A binder that settles against an exposed protein surface has to replace the water it pushes away. Nonpolar side chains need a close-fitting cover, while any polar groups that become buried need new hydrogen-bond partners. The site considered here posed both problems, with helix, strand and loop lying side by side on a pyruvate/ketoisovalerate oxidoreductase catalytic domain-containing protein from the Terrabacteria group.

The target sequence was: MPTHEIIISGFGGQGVLFLGEVLAHAAVHDGHHVTWLPAYGPEQRGGTASCTVVISDRPIASPVVADPTILVAMNRPSLDQFESTVRPGGLIVCDATMVEHQPVRTDMQVVWVPATAIAAELSAPRAANVVMLGALLAARPILSDAGIRAALEEKVRDPDARAMNLLALERGARELLRPVGSP

The starting design was a 71-residue minibinder: MISEEEFKKLMREFLRENLGDTYTPEDIEKLVEYFYQAFLMGAFPTSLKLWGAANGLPKEKYDELIKKIYQ

Folding the sequences together gives this model.
């Protein structure tokens, strides 16, 4: 498995750190080395929260992510802050509900998923982060479905919330794999 | 509250004792800094437990270190 260097960024308190923890727990379930670190800088803008996750088959000595291979951008300030740092050939997963589609680079994959709108449709607005996760994994299957599901079950104790998160995960993945023109 | 110097001393000793054959002295210093930053951000000891899972460290080793840090 190649090393994955992931930045997740969005609104403060919108489950950005939770999403990073889910990735880290899934990586442990899959038998990988992992680091997880909230990225509190002196210049947090407009209530933006971020975290970094490094996943590798080799021992990790540094959590620092200067040039991420994957960016999960849940709002426009996050995209503006981190887009230029993503490696060539990398992935950006962007919430199409919160960010107008405006590609500025052509050397990487950009995935647009209306995660906030999908979460609202499910009557689970707090699950937009998990919709984003579903789209990420459909585009780049970096972790097993079993590992992700185990992590969600461990981190979410309420059975109804677990079921909703699993549905959000599936909806995010399905949105990315939906044929063009399908209703 | 534990000082930066004391935190890093305890963490360095822990890493050298348990993983000195896996990580170079330079890598150990990077990990010490990582865990101190995680401590400041409220992500410790979760960060240590997640990182340590693939390194084969028994739970008892983490618990001993955590006790010393929060003592």
């Amino acid at each position: 498995m190649p090393t994955h260097e992931i930045i997740i960024s969005g609104f403060g308190g919108q489950g950005v750190l939770f999403l990073g923890e889910v990735l880290a727990h899934a990586a442990v379930h899959d038998g990988h080395h992992v680091t997880w670190l909230p990225a509190y800088g002196p210049e947090q803008r407009g209530g933006t929260a971020s975290c970094t996750v490094v996943i590798s088959d080799r021992p990790i000595a540094s959590p620092v992510v200067a040039d991420p291979t994957i960016l999960v951008a849940m709002n426009r300030p996050s995209l503006d802050q981190f887009e230029s740092t993503v490696r060539p050939g990398g992935l950006i997963v962007c919430d199409a509900t919160m960010v107008e589609h405006q590609p500025v680079r052509t050397d990487m994959q950009v995935v647009w998923v209306p995660a906030t709108a999908i979460a609202a449709e499910l009557s689970a607005p707090r699950a937009a982060n998990v919709v984003m996760l579903g789209a990420l994994l459909a585009a780049r299957p970096i972790l097993s479905d079993a590992g992700i599901r185990a992590a969600l079950e461990e981190k979410v104790r309420d059975p109804d919330a677990r079921a909703m998160n699993l549905l959000a995960l599936e909806r995010g993945a399905r949105e990315l794999l939906r044929p063009v023109g399908s209703p | 509250m534990i000082s930066e110097e004391e935190f890093k001393k305890l963490m360095r000793e822990f890493l050298r004792e348990n993983l000195g054959d896996t990580y170079t002295p330079e890598d150990i210093e990077k990990l010490v800094e990582y865990f101190y930053q995680a401590f400041l951000m409220g992500a410790f000891p979760t960060s240590l437990k997640l990182w340590g899972a693939a390194n084969g460290l028994p739970k008892e080793k983490y618990d001993e270190l955590i006790k010393k840090i929060y003592q």

All structures and binding outcomes described here were computed, and none was measured. Each variant was made from the best design so far, called the template, and compared with it.

The first variant paired Ala38Lys with Leu50Ile and was predicted to weaken binding greatly. In the starting design, Ala38 on the binder's second helix grazed target Leu37, while Leu50 on the third helix rested against Ala24, His25 and Val28 of a target helix. The variant could not be placed reliably on the target, so there were no new contacts to show which substitution was responsible. Both were dropped.

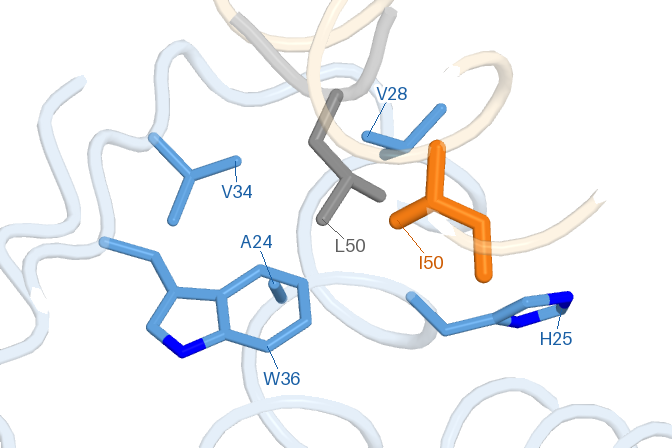
Leu50Ile is shown with the old side chain in gray, the new one in orange, and target Ala24, His25, Val28, Val34 and Trp36 in blue. Dashes in these pictures mark polar contacts in a single prediction; the discussion ignores those that don't recur across predictions.

The Ala38Met change, made alone, seemed to hurt predicted binding badly. Alanine had only just reached target Leu37, and with methionine no dependable bound arrangement emerged. A light contact need not mean that there is space to fill, and the longer side chain may have had nowhere to go. The template kept its alanine.

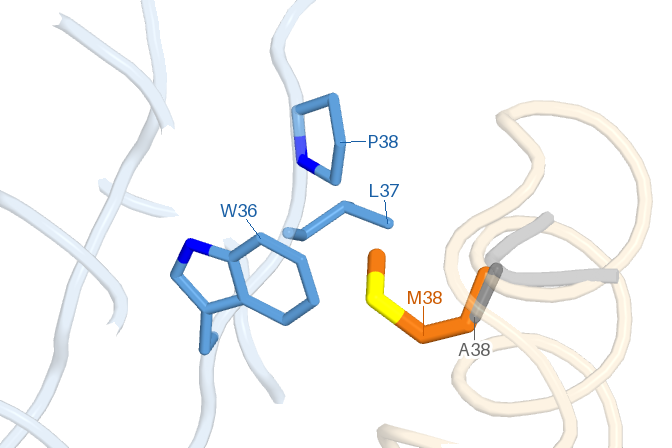
Ala38Met is overlaid on the template's pose beside target Trp36, Leu37 and Pro38.

With Leu50Ile alone in place, the modelled engagement of the target was far worse than the template's. Isoleucine still met target Ala24 and His25 but lost Val28. Further along the binder helix, Trp51 lost its hydrogen bond to the backbone of target Ile60, and Ala53 and Ala54 came away from target Val28 and His33, respectively. Isoleucine is the same size as leucine but branches closer to the backbone, which probably disturbed how this stretch of helix sat. Leucine stayed.

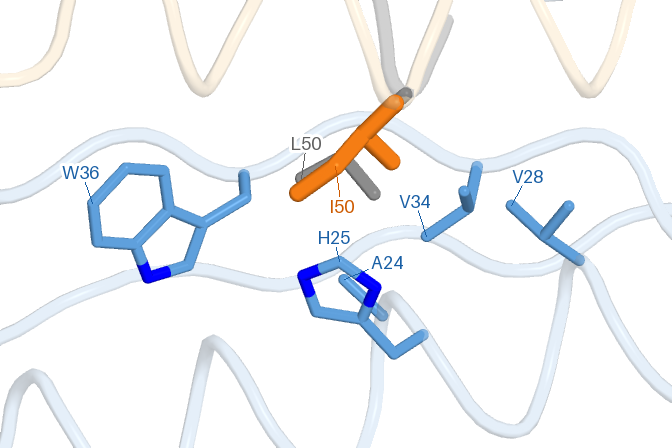
Leu50Ile is shown among target Ala24, His25, Val28, Val34 and Trp36.

Leu50Phe and Trp51Phe together improved predicted binding. Phe50 kept the contacts with target Ala24 and His25, gave up Val28, and reached Glu21 and Trp36, thereby spanning the target's helix and strand. Phe51 lacked the NH that tryptophan had offered to the backbone of target Ile60, and it only brushed that residue, Val34 and Thr35. Elsewhere, binder Ser47 gained a hydrogen bond to the backbone of target Trp36, binder Leu31 reached target Pro63, and binder Met41 traded target Pro38 for Leu37.

The broad ring at position 50 offered an appealing explanation, but the smaller residue at 51 might also have let the helix settle, and their effects could not be separated. Both went into the new template.

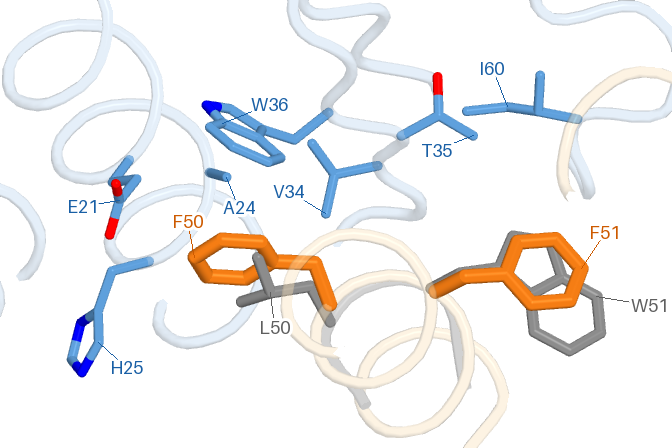
Leu50Phe and Trp51Phe are shown with target Glu21, Ala24, His25, Val34, Thr35, Trp36 and Ile60.

Combining Tyr23Thr with Ala38Leu appeared to hurt computed binding severely. In the template, Tyr23 in a binder loop lay against target Pro59, Ile60 and Ala61 and hydrogen-bonded to the Ile60 backbone. Threonine was probably too short to do the same, while leucine again added bulk beside target Leu37. The variant had no trustworthy pose, and either substitution could have caused that. Neither was kept.

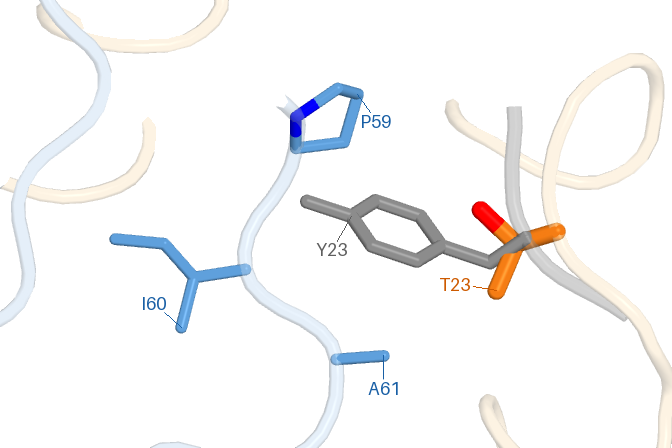
Tyr23Thr is overlaid on the template's pose next to target Pro59, Ile60 and Ala61.

With Met41Tyr and Ala53Leu in place, the target was predicted to be held less well than by the template. On the binder's second helix, position 41 switched from target Leu37 to Tyr40. On the third, Leu53 touched target Val28 just as alanine had. The larger side chains thus exchanged or retained partners without widening their coverage, though the contacts did not reveal which one was costly. The pair was set aside.

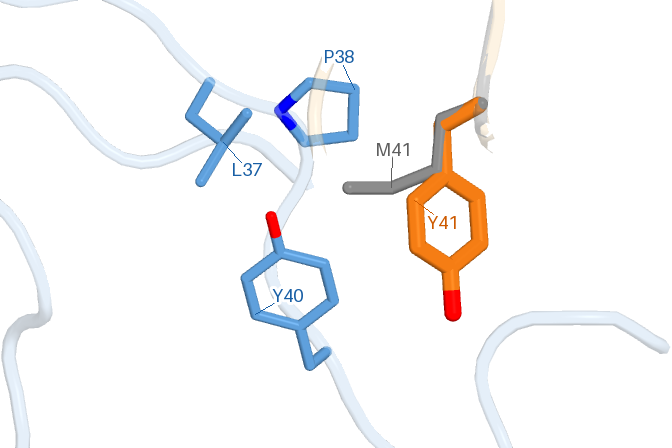
Met41Tyr is shown near target Leu37, Pro38 and Tyr40.

Ser47Tyr sharply weakened predicted binding. The serine, on the binder's third helix, had hydrogen-bonded to the backbone of target Trp36, and the tyrosine variant found no convincing placement. Both residues carry a hydroxyl, but tyrosine holds it at the far end of a rigid ring. So close to the target strand, that likely meant both a lost bond and crowding. Serine was retained.

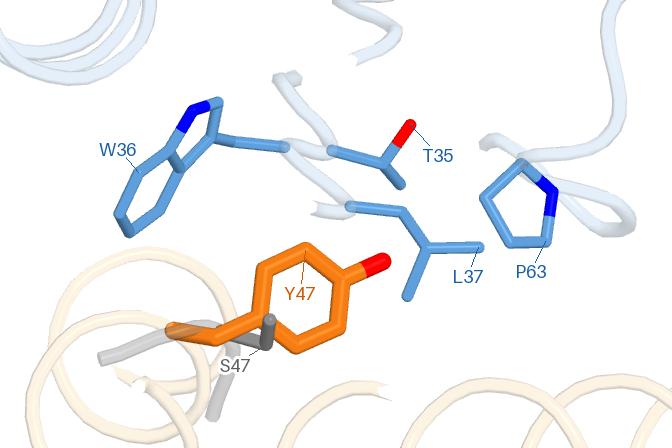
Ser47Tyr is shown with target Thr35, Trp36, Leu37 and Pro63.

The Lys30Tyr and Ser47Gly changes together seemed to do great harm to modelled binding. Lys30, on the binder's second helix, had only skimmed target Ala61 and Ser62, and glycine removed the hydroxyl from the position that bonded to target Trp36. No reliable complex was obtained, and the variant was discarded. A need for a short polar side chain at 47 would fit both replacements tried there, although glycine's tendency to loosen helices or the new ring at 30 could also have mattered.

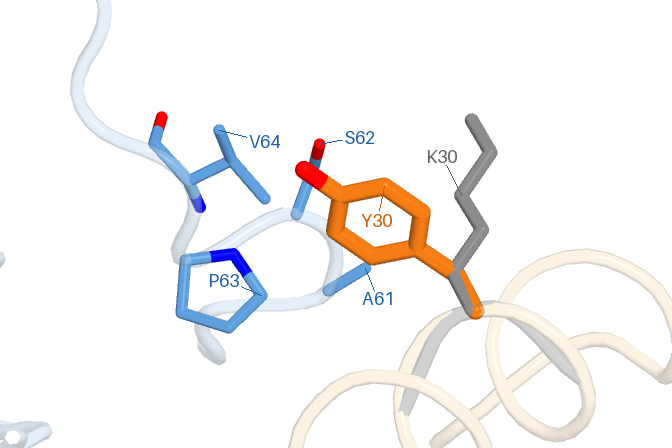
Lys30Tyr is overlaid on the template's pose beside target Ala61, Ser62, Pro63 and Val64.

With Asn55Phe in place, predicted engagement fell far below that of the template. Asn55, on the third helix, had lightly touched target His33, whereas phenylalanine lay against target Ile60 and Ala61, and the binder shifted. Binder Tyr34 and Phe35 picked up target Val64 and Leu37, respectively, but binder Thr22 and Tyr23 both left target Pro59, and the Tyr23 hydrogen bond moved from the backbone of target Ile60 to that of Ala61. The new contacts apparently came at the price of a better overall fit, and the template stood.

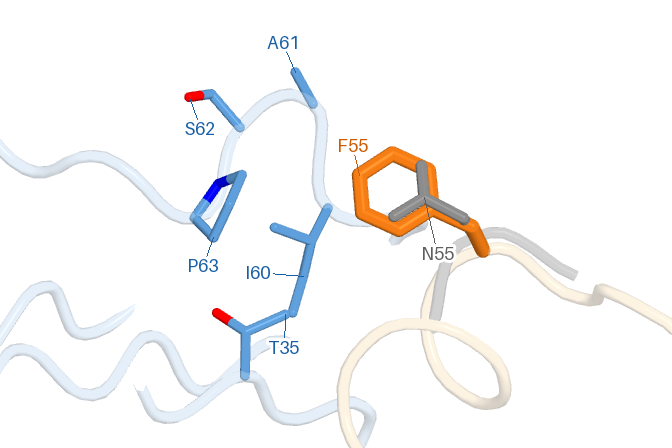
Asn55Phe is shown with the earlier binder overlaid on the variant's pose, near target Thr35, Ile60, Ala61, Ser62 and Pro63.

Phe50Asn was predicted to weaken binding by a wide margin. The ring had covered target Glu21, Ala24, His25 and Trp36, and without it the binder could not be positioned with confidence. A small polar amide presumably could neither fill that space nor make up for the water it shed on burial. Phenylalanine stayed.

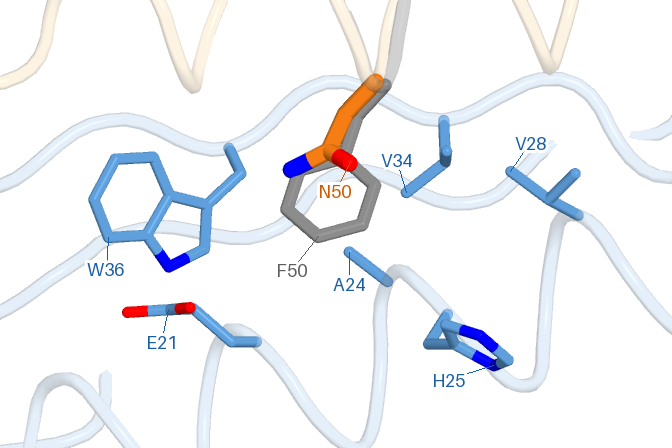
Phe50Asn is overlaid on the template's pose among target Glu21, Ala24, His25, Val28, Val34 and Trp36.

The Ala54Ser change seemed to help predicted binding. Alanine, on the third helix, had simply rested against target His33. Serine kept that contact, extended it to target Val34 and hydrogen-bonded to the Val34 backbone, while its own backbone bonded to His33. The added hydroxyl was probably small enough to fit and well placed to satisfy a polar group on the target strand. This variant became the template.

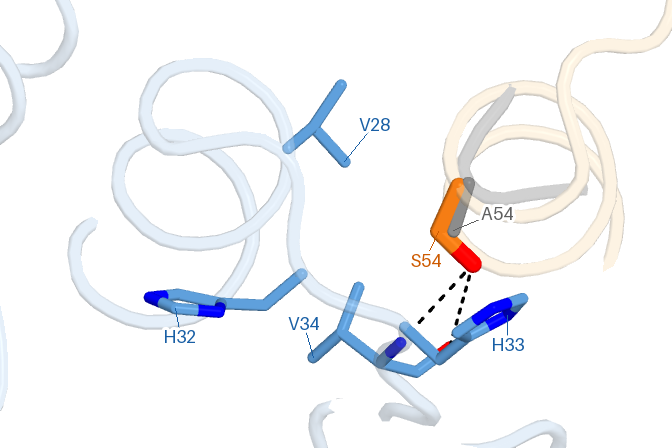
Ala54Ser is shown beside target Val28, His32, His33 and Val34.

With Glu6Lys and Phe50Tyr in place, the target was engaged about as well as by the template in the calculations. Position 6, on the binder's first helix, made no lasting target contact with either charge. Tyr50 preserved the packing of phenylalanine and added a hydrogen bond to target Glu21. The ring therefore looked like the important feature, and the extra bond may only have replaced bonds to water. Neither substitution was adopted.

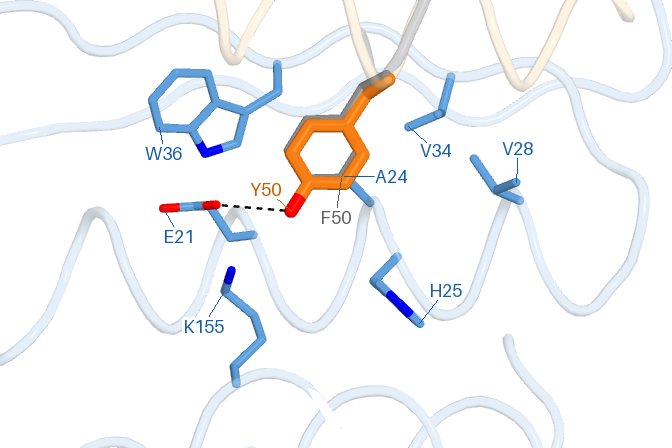
Phe50Tyr is shown with target Glu21, Ala24, His25, Val28, Val34, Trp36 and Lys155.

Leu31Ile and Ala38Val, both on the second helix, together weakened computed binding. Leu31 had touched target Ala61 and Pro63, but isoleucine reached only Ala61. Val38 made the same glancing contact with target Leu37 as alanine. The lost proline contact was one plausible cause, and the added bulk at 38 was another. Both new residues also branch next to the backbone, which helices tend to disfavor. The template was unchanged.

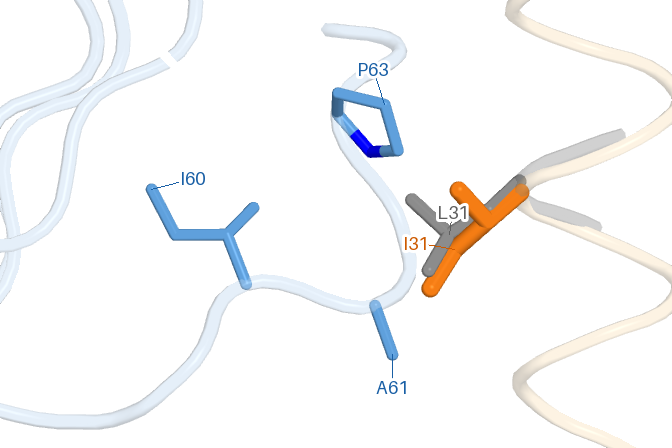
Leu31Ile is shown against target Ile60, Ala61 and Pro63.

The Met41Gln change seemed to do essentially nothing to predicted binding. In this template, methionine lay against target Leu37 and Ala39, while glutamine only brushed Pro38, Ala39 and Tyr40. That the packing could be given up without a clear penalty suggested it contributed little. Methionine remained.

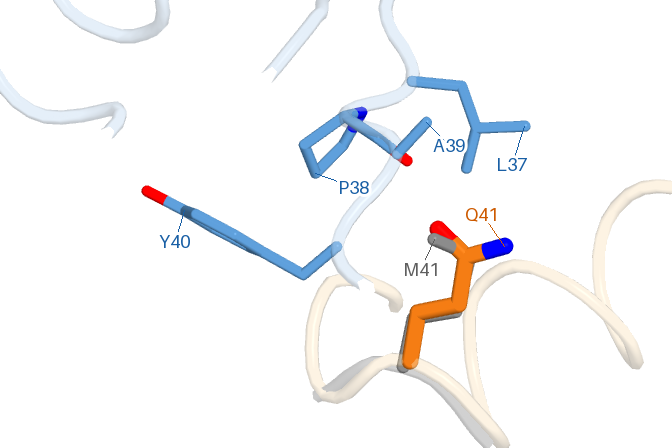
Met41Gln is shown near target Leu37, Pro38, Ala39 and Tyr40.

With Ala53Gln and Ser54Arg in place, modelled binding was far poorer than the template's. Gln53 still met target Val28. Arg54 lost serine's hydrogen bonds to target His33 and Val34, instead lying along Gly31, His32 and His33 and bonding to the Gly31 backbone. Binder Phe50 also exchanged target Glu21 for Val34. Losing the close fit to the strand was a likely cause, although a cost from glutamine could not be excluded. Both substitutions were dropped.

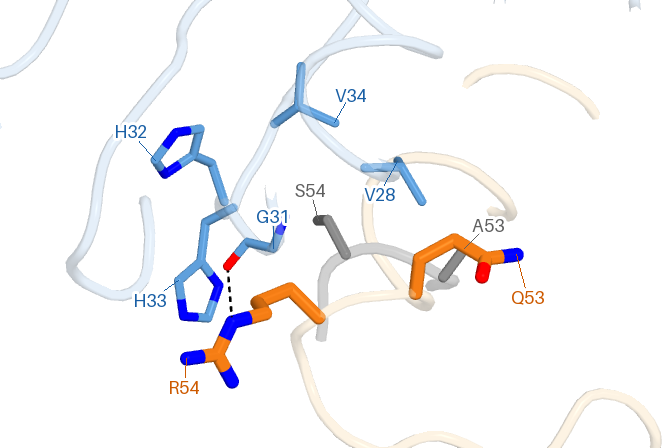
Ser54Arg and Ala53Gln are shown with target Val28, Gly31, His32, His33 and Val34.

Glu5Lys had no appreciable effect on predicted binding. Neither side chain at this position on the binder's first helix made a persistent contact with the target, so the charge reversal was probably too remote to matter. It was not carried forward.

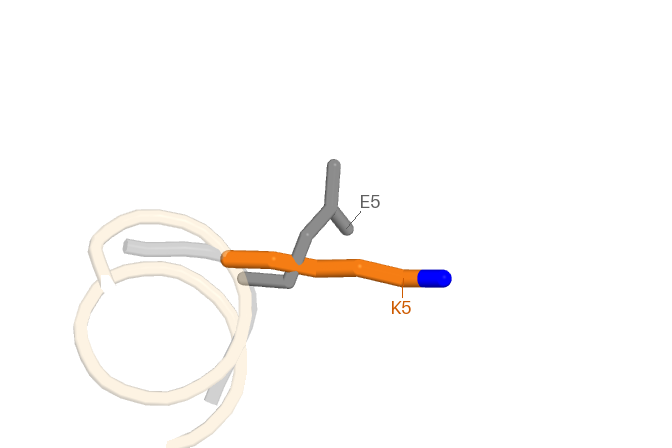
Glu5Lys is shown on the binder, with no target residue near enough to be drawn.

The best design overall carried Leu50Phe, Trp51Phe and Ala54Ser. Its interface was modelled with confidence, and it was predicted to bind far better than the starting design.

Its sequence was: MISEEEFKKLMREFLRENLGDTYTPEDIEKLVEYFYQAFLMGAFPTSLKFFGASNGLPKEKYDELIKKIYQ

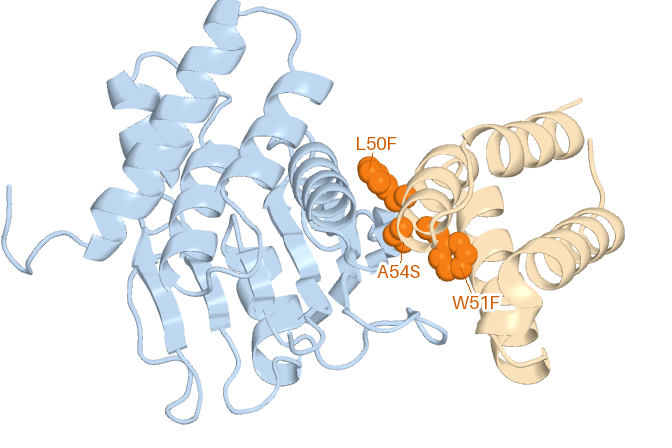
The whole final complex is shown with the target in pale blue, the binder in pale orange, and the Leu50Phe, Trp51Phe and Ala54Ser side chains as orange spheres.

Taken together, the predictions favored a binder whose third helix combined a broad ring with small polar neighbors. Position 50 did best with an aromatic side chain, phenylalanine or apparently tyrosine, spanning target Glu21, Ala24, His25 and Trp36. Phenylalanine at 51 accompanied that gain but was never tested alone. Positions 47 and 54 favored serines that hydrogen-bonded to the target backbone at Trp36 and Val34, and in the final design binder Asn55 also bonded to target His33. Around this center, binder Thr22, Tyr23, Asp27 and Leu31 covered the target loop from Pro59 to Pro63, and binder Tyr34 bonded to the backbone of target Trp36, though their individual contributions were not isolated.

The predictions argued against isoleucine or asparagine at binder position 50 and against bulky residues at 38, 47 and 55. Enlarging 53 or 54 also looked unwise, on evidence from paired substitutions only. Position 41 tolerated glutamine, and the charge reversals at 5 and 6 made no evident difference. The favored design placed a large side chain between the target's helix and strand, and kept short hydrogen-bonding ones where it approached the strand's backbone most closely.